The binder covers the exposed edge of a β-sheet, and the sheet face beside it, on a class I SAM-dependent methyltransferase from Nonomuraea. It is a 63-residue minibinder that lays its third strand along that edge and its first helix across the face. All structures and effects here are computed predictions, with no binding measurements behind them.

Target: LALHYVDDLDAVLAACRHCLSPGGRLLITVVHPVITSHEAHQSTEQARTDWVVDDYFHPGTRQRDWLGNTVTWHHRTIEDYVTALARAQFAITALRECPPRPDRFNGDMAALARRQRVPLFLLLAGSRA

Starting binder: QAVSKFGGIILLAMKTKEGKQLILLIQTDDEEDIEEILEDQKEFLDEEEFEQAKEMIKEIKLN

Predicted structure:
Amino acid sequence: LALHYVDDLDAVLAACRHCLSPGGRLLITVVHPVITSHEAHQSTEQARTDWVVDDYFHPGTRQRDWLGNTVTWHHRTIEDYVTALARAQFAITALRECPPRPDRFNGDMAALARRQRVPLFLLLAGSRA
Amino acid sequence: QAVSKFGGIILLAMKTKEGKQLILLIQTDDEEDIEEILEDQKEFLDEEEFEQAKEMIKEIKLN
């Protein structure tokens, strides 16, 4: 039940701003919108010929059935995240789409190549004015 | 310093060396990704902040 309310980004950001003094910083990392947009499960850990992005500009609840369970998440565009930070009165100081770090792969070039095909994470840095 | 977990969101609040507050907010559906996520955040953290974040995440995983 609580997982459904985790998708209220404006409320979360307003609480964060309230807890920070001027000059305080916020670092956010989320699953990248390229990953969250399509409801069908698509593994990033296997060799693939493509990754499907669909309904990208339709933000909101996504779900799929996986092994008899419903998996639910909330899709937002990059612009939605940036706008939400601005609405919460954060100055955005950096944005990163987090390419894979080669040194984490211990020479496994096939795994690195799979991870280089699509971004998995979006990082936004902000400061409170 | 405070730690909070709500559904798929991890929120870490801490104070920097300069006395300014820092909040890390991490949303992921796979806890195995948290170390990679922290490495991406590391360029924005000093060494003490990074080590503190790692310890706070470790405590969350135990609860």
């Amino acid at each position: 039940l609580a997982l459904h309310y985790v998708d209220d980004l404006d409320a979360v950001l307003a609480a964060c701003r309230h807890c920070l003094s001027p000059g305080g910083r916020l670092l956010i990392t989320v699953v990248h919108p390229v990953i969250t947009s399509h409801e069908a499960h698509q593994s990033t850990e296997q060799a693939r010929t493509d990754w499907v992005v669909d309904d990208y500009f339709h933000p909101g609840t996504r779900q799929r059935d996986w092994l008899g369970n419903t998996v639910t998440w909330h899709h937002r565009t990059i612009e939605d995240y940036v706008t939400a930070l601005a609405r919460a009165q954060f100055a955005i100081t950096a944005l990163r789409e987090c390419p894979p770090r080669p040194d984490r792969f211990n020479g496994d070039m096939a795994a690195l190549a799979r991870r280089q095909r699509v971004p998995l994470f979006l990082l936004l840095a902000g400061s409170r004015a | 310093q405070a730690v909070s977990k709500f559904g798929g969101i991890i929120l870490l609040a801490m104070k920097t060396k300069e006395g300014k507050q820092l909040i890390l907010l991490i949303q992921t559906d796979d806890e195995e990704d948290i170390e990679e996520i922290l490495e991406d955040q590391k360029e924005f953290l000093d060494e003490e902040e990074f080590e503190q974040a790692k310890e706070m995440i470790k405590e969350i995983k135990l609860n």

Every mutation is in the binder, and target residues are identified as such. Each mutant is compared with its parent, the best design so far, and its mutations carry forward only if it becomes the new parent.

## Mutant 1

Problem: What do Gly8→Arg, Gln21→Ala and Ile37→Leu do to predicted affinity?

Solution: They reduce it sharply. On the pairing strand, Ala21 keeps its backbone link to target Arg25 but loses glutamine's hydrogen bonds to target Cys19 and Ser21, a plausible cost. Leu37 keeps isoleucine's partners, and Arg8 makes new loop contacts with target Leu3 and Thr72.

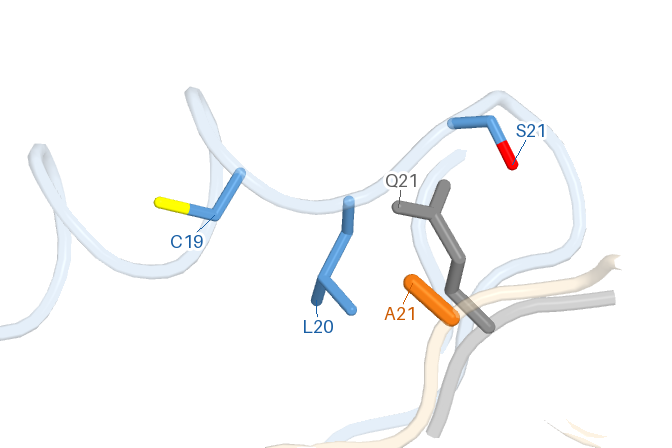
Gln21→Ala beside target Cys19, Leu20 and Ser21, with the old side chain gray, the new one orange and target residues blue. Here and below, any dashes link polar atoms that lie close in one sampled model; only those that persist from model to model count as bonds in the text.

## Mutant 2

Problem: After Ile37→Val and Asp40→Gly, is the binder predicted to attach better?

Solution: No, less well. Val37 still rests on target Thr29 and Phe121, but Gly40 gives up aspartate's packing on target Cys98 and its salt bridge to target Arg101. Both mutations trim the helix's contact face, and glycine may also loosen the helix itself.

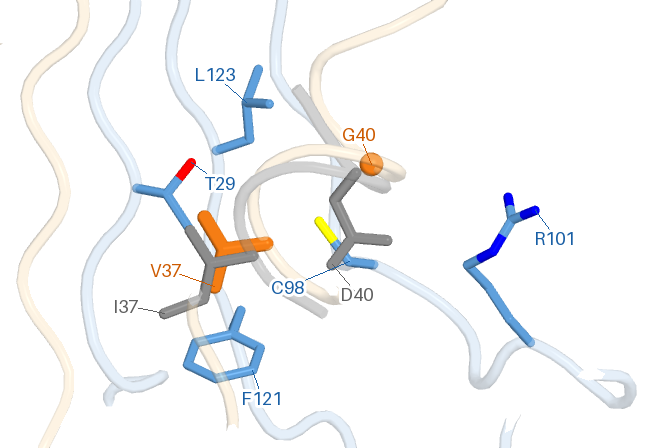
Ile37→Val and Asp40→Gly with target Thr29, Cys98, Arg101, Phe121 and Leu123.

## Mutant 3

Problem: Does predicted binding survive Leu22→Val and Asp40→Asn intact?

Solution: Yes, and it improves, making this the new parent. Val22 retains leucine's contacts with target Arg25 and Leu27. Asn40 stays against target Cys98 but loses the salt bridge to target Arg101. The contacts do not explain the gain, though β-branched valine generally suits a strand.

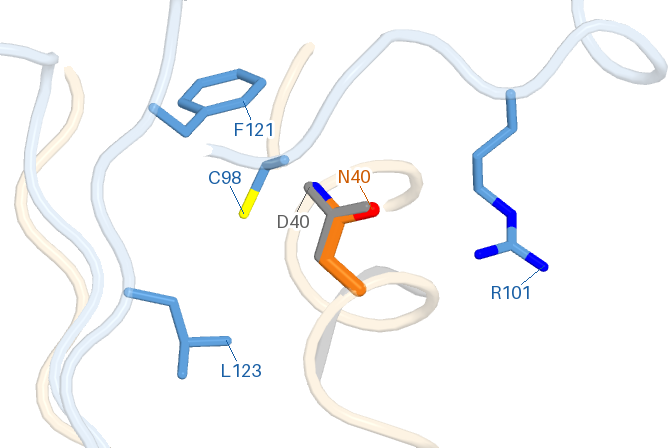
Asp40→Asn with target Cys98, Arg101, Phe121 and Leu123.

## Mutant 4

Problem: Is it gain, loss or no change in predicted binding from Gln21→Glu, Asn40→Asp and Gln41→Lys?

Solution: Loss. Glu21 preserves the hydrogen bonds to target Ser21, and Asp40 restores the salt bridge to target Arg101. Lys41 hydrogen-bonds to target Thr29 and the Leu27 backbone but leaves Leu123. A charge in this largely nonpolar patch may cost more than those bonds repay.

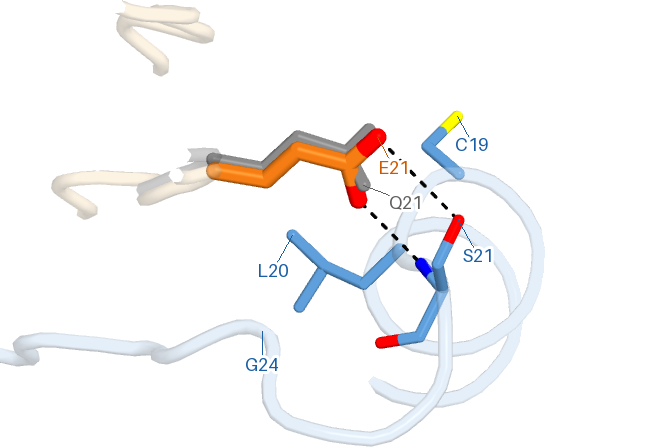
Gln21→Glu with target Cys19, Leu20, Ser21 and Gly24.

## Mutant 5

Problem: Is predicted binding lower or higher after Val22→Ile and Gln27→Glu?

Solution: Neither; it is essentially the same. Ile22, also β-branched, touches the same residues as valine. At the strand's far end, Glu27 keeps its packing on target Val30 and its backbone pairing with Thr29, while the backbone bond to Val31 lapses at no evident cost.

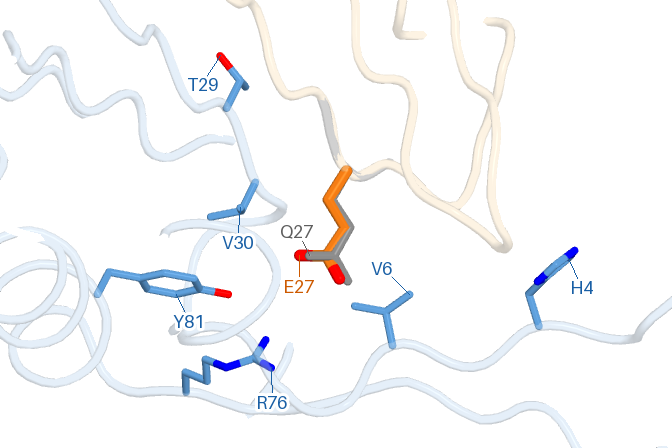
Gln27→Glu with target His4, Val6, Thr29, Val30, Arg76 and Tyr81.

## Mutant 6

Problem: How does modelled affinity respond to Gln41→Leu, Phe44→Arg and Glu49→Asp?

Solution: It falls steeply. Phe44 lies across target Leu27, Ala94, Arg96, Leu123 and Ala125; arginine abandons that packing and brings a like charge near Arg96, probably the main harm. The shorter Asp49 also loses the salt bridge to target Arg25. Leu41 trades a hydrogen bond to target Thr29 for packing on Leu27.

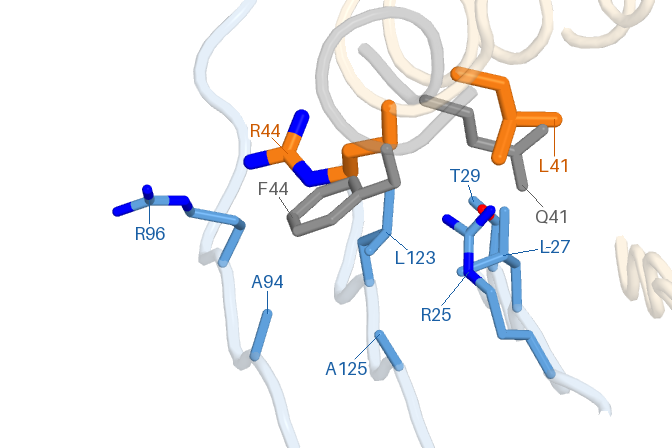
Phe44→Arg and Gln41→Leu with target Arg25, Leu27, Thr29, Ala94, Arg96, Leu123 and Ala125.

## Mutant 7

Problem: With Gly7→Glu, Asp33→Glu and Glu43→Tyr, should we expect better attachment?

Solution: No, the prediction is much weaker. Tyr43 forfeits the helix's salt bridge to target Arg96 and finds no lasting partner. Glu33 still meets target Phe121, while Glu7 only grazes the target's N-terminal stretch. Losing the charge pair or the loop's flexible glycine could each contribute.

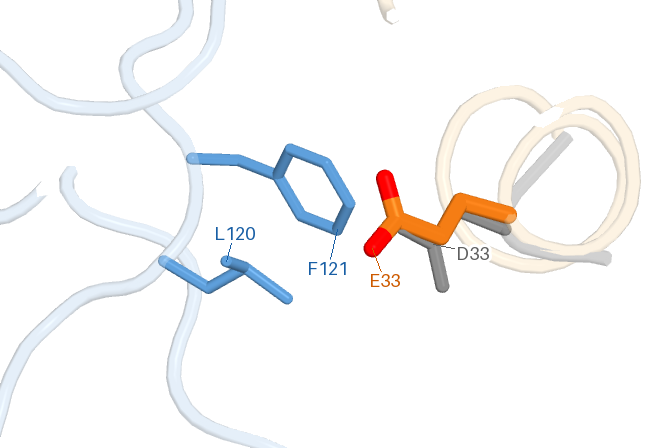
Asp33→Glu with target Leu120 and Phe121.

## Mutant 8

Problem: Does modelled binding come through Gly7→Leu, Leu25→Gln and Ile37→Leu intact?

Solution: No, it weakens greatly. Gln25 keeps the strand pairing but sets a polar amide against target Ile28, likely a poor match. Leu7 reaches target Tyr5, while binder Ile9 slips off target Val6. Leu37 again keeps its partners, and these companions obscure its effect.

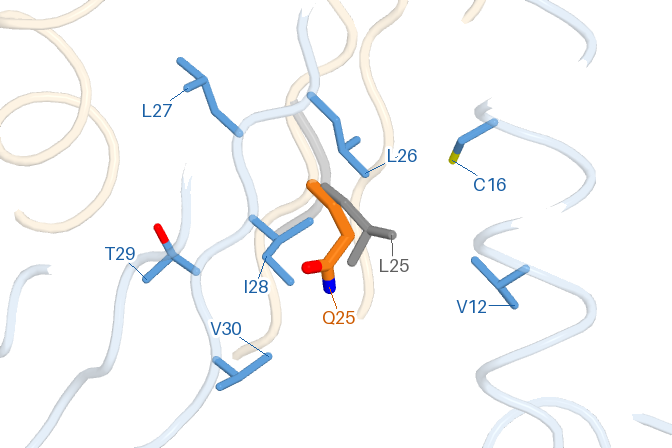
Leu25→Gln with target Val12, Cys16 and the strand from Leu26 to Val30.

## Mutant 9

Problem: Do Ile26→Tyr and Leu45→Tyr bring a predicted gain, loss or no change?

Solution: A large loss. Position 26, on the pairing strand, only brushes target Thr29 before and after, and loop position 45 stays on target Leu27. These contacts explain little. Two bulky rings may disturb the binder's own packing, and its neighboring Gln27 does lose a backbone bond to target Val31.

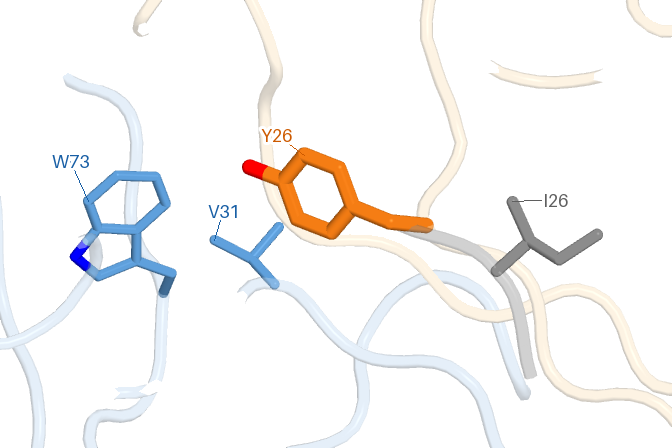
Ile26→Tyr with target Val31 and Trp73, the old binder laid onto the new pose.

## Mutant 10

Problem: After Gln21→Glu and Gln41→Phe, is computed binding lower or higher?

Solution: Higher, and this becomes the parent. Glu21 keeps glutamine's bonds. Phe41 gives up a hydrogen bond to target Thr29 but spreads over Leu27, Ile28, Thr29 and Leu123, and binder Glu39 and Asn40 gain hydrogen bonds to target Arg101. Since Glu21 also appears in the less successful mutant 4, the ring's fit to this nonpolar patch is the likelier cause.

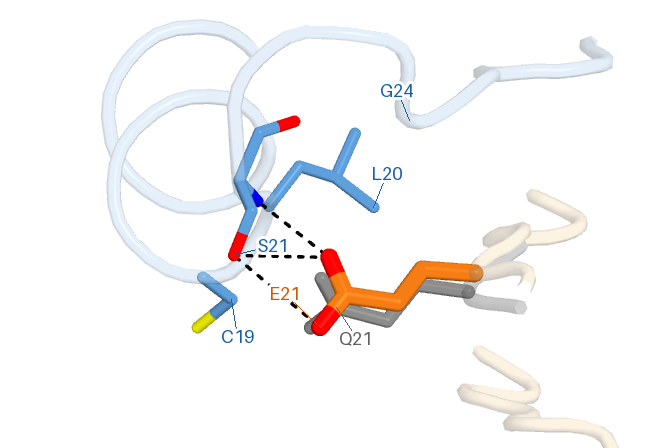
Gln21→Glu with target Cys19, Leu20, Ser21 and Gly24.

## Mutant 11

Problem: What happens to predicted affinity with Glu21→Tyr and Glu49→Arg?

Solution: It drops. Tyr21 leans on target Leu20 but, like alanine earlier, loses the hydrogen bonds to target Ser21. On the second helix, Arg49 reverses the charge that paired with target Arg25 and makes no stable contact. Either lost polar interaction could matter.

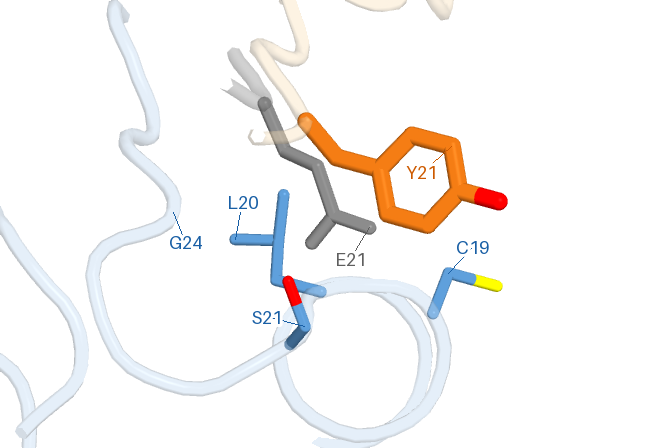
Glu21→Tyr with target Cys19, Leu20, Ser21 and Gly24.

## Mutant 12

Problem: Do Leu25→Val and Glu35→Asp make the modelled binder attach better?

Solution: No, about as before. Val25 keeps the backbone pairing with target Leu27 and Thr29 and still offers Ile28 a nonpolar neighbor, so a smaller hydrophobic group seems sufficient. Position 35 hardly reaches target Arg104 with either acid.

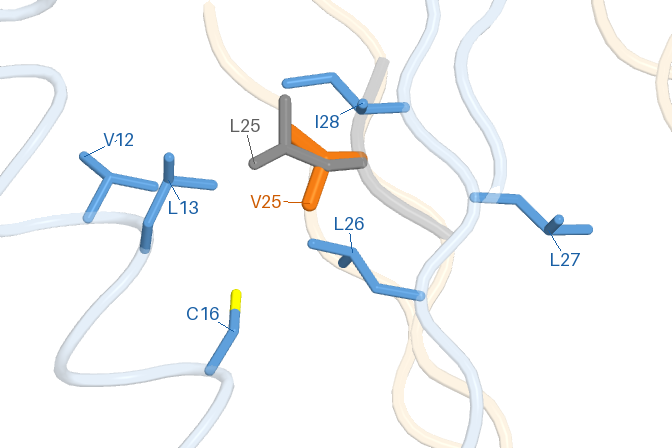
Leu25→Val with target Val12, Leu13, Cys16, Leu26, Leu27 and Ile28.

## Mutant 13

Problem: Is predicted binding preserved through Gly8→Ile and Ile9→Asp?

Solution: Yes, essentially intact. Loop position 8 has no regular partner either way. On the second strand, Asp9 loses isoleucine's packing on target Val6 and only skims Ala2 and Leu3. That outlying contact appears dispensable, although a new salt bridge from binder Glu36 to target Arg104 may compensate.

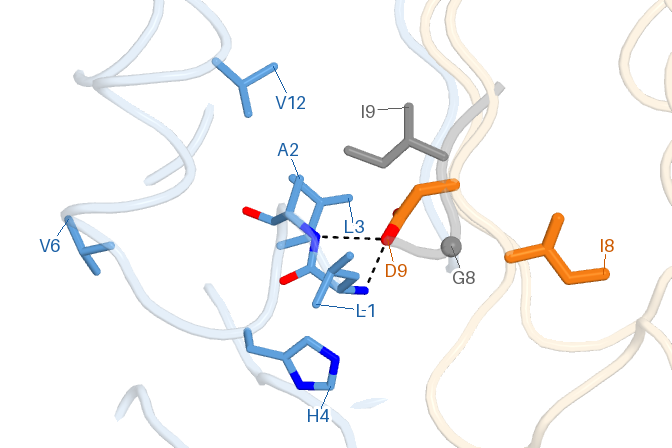
Ile9→Asp and Gly8→Ile with target Leu1 to His4, Val6 and Val12.

## Mutant 14

Problem: For Gly8→Tyr, Ile37→Tyr and Phe41→Trp, is the prediction a gain, a loss or no change in binding?

Solution: A heavy loss. Trp41 hydrogen-bonds to target Thr29 and keeps Leu27, but loses phenylalanine's packing on Ile28 and Leu123. One helical turn away, Tyr37 still meets target Thr29 and Phe121, so two enlarged side chains may crowd the sheet face. Tyr8 scarcely reaches the target.

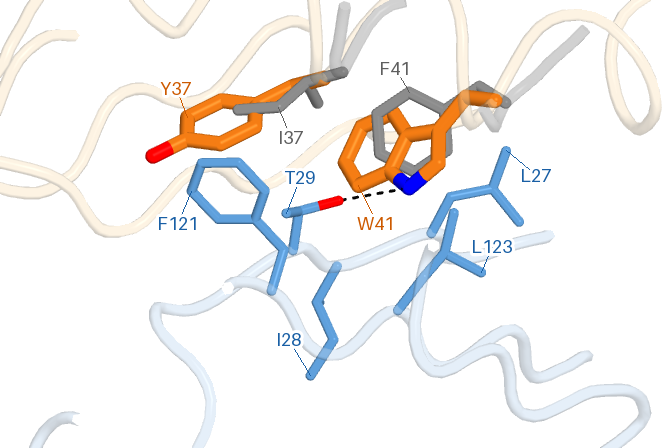
Phe41→Trp and Ile37→Tyr with target Leu27, Ile28, Thr29, Phe121 and Leu123.

## Mutant 15

Problem: Do Glu31→Gln and Glu39→Arg leave expected binding lower or higher?

Solution: Neither, to any clear degree. Position 31 stays out of contact. Arg39 exchanges a salt bridge with target Arg104 for one with Asp103, and sits near the like charge of Arg101. Binder Asp30 and Asp33 now pair with target Arg104, suggesting that this rim of the interface can rearrange its charge pairs.

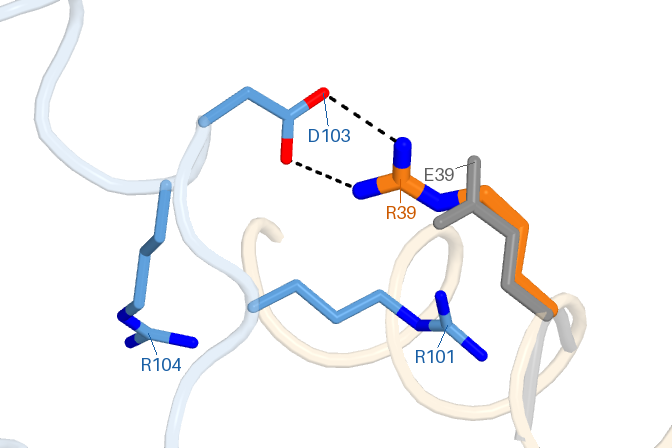
Glu39→Arg with target Arg101, Asp103 and Arg104.

## Mutant 16

Problem: What do Gln1→Asn, Val3→Ile and Gln52→Met do to computed affinity?

Solution: They raise it, giving a new parent. None of these positions, at the N-terminus, on the first strand and on the second helix, holds a contact with the target before or after. Binder Glu36 gains a salt bridge to target Arg104, but so it does in mutant 13 without benefit. The contacts leave the gain unexplained; an effect on the binder's own fold is possible.

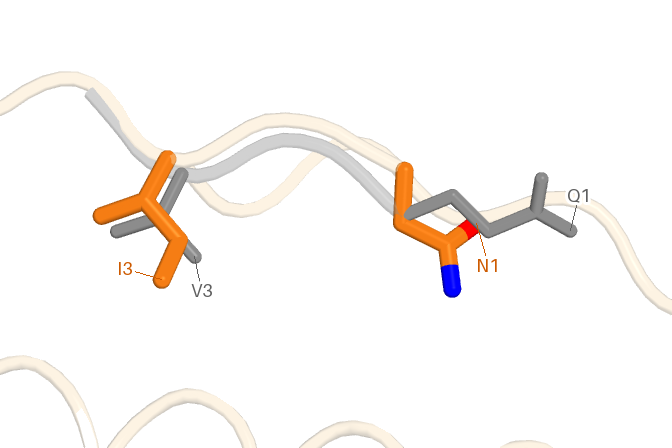
Gln1→Asn and Val3→Ile, with no target residue close enough to be drawn.

## Mutant 17

Problem: Is attachment predicted to be better after Glu32→Arg, Asp33→Glu and Glu49→Gly?

Solution: No, it is poorer. Gly49 removes the salt bridge to target Arg25 and puts a flexible residue in a helix. Arg32 shifts from grazing target Arg104 to grazing Trp66, and Glu33 stays on Phe121. Every replacement of binder Glu49 has lost this bridge and accompanied a decline, which suggests it matters, although none comes alone.

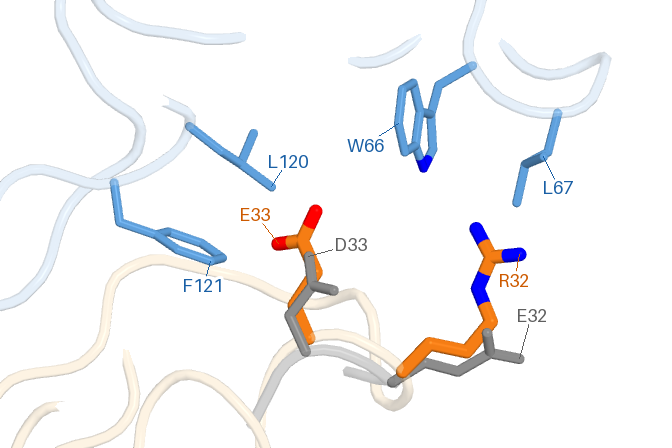
Asp33→Glu and Glu32→Arg with target Trp66, Leu67, Leu120 and Phe121.

## What the target asks of a binder

The best design overall is mutant 16, which has a confidently modelled interface and is predicted to bind far better than the start. It carries Gln1→Asn, Val3→Ile, Gln21→Glu, Leu22→Val, Asp40→Asn, Gln41→Phe and Gln52→Met.

Final binder: NAISKFGGIILLAMKTKEGKEVILLIQTDDEEDIEEILENFKEFLDEEEFEMAKEMIKEIKLN

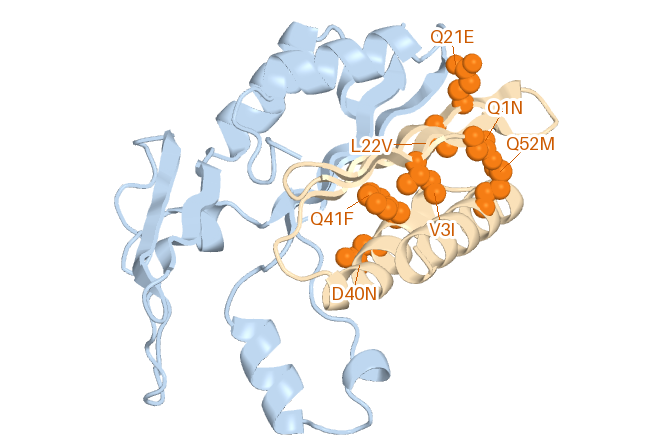
The whole final complex, target pale blue and binder pale orange, with side chains that differ from the start as orange spheres.

The predictions favor a strand, binder positions 21 to 27, paired backbone to backbone with target Arg25 through Val31. They prefer glutamine or glutamate at 21 to hydrogen-bond with target Ser21, valine or isoleucine at 22, and leucine or valine at 25. Binder Ile23, never varied, packs on target Cys16, Leu20 and Leu26.

Over the sheet face, they favor binder Ile37, Phe41 and Phe44, which together cover the patch around target Leu27, Phe121 and Leu123, with Asn40 against target Cys98. At the rim, binder Glu36 pairs with target Arg104 and Arg115, Glu43 with Arg96, and Glu49 with Arg25.

Because the mutations come in groups, the cautions are inferences. The predictions argue against positive charge at binder positions 41 and 44, glycine in the helices, larger rings at 26, 37, 41 and 45, a polar side chain at 25, and removal of the glutamates at 43 and 49.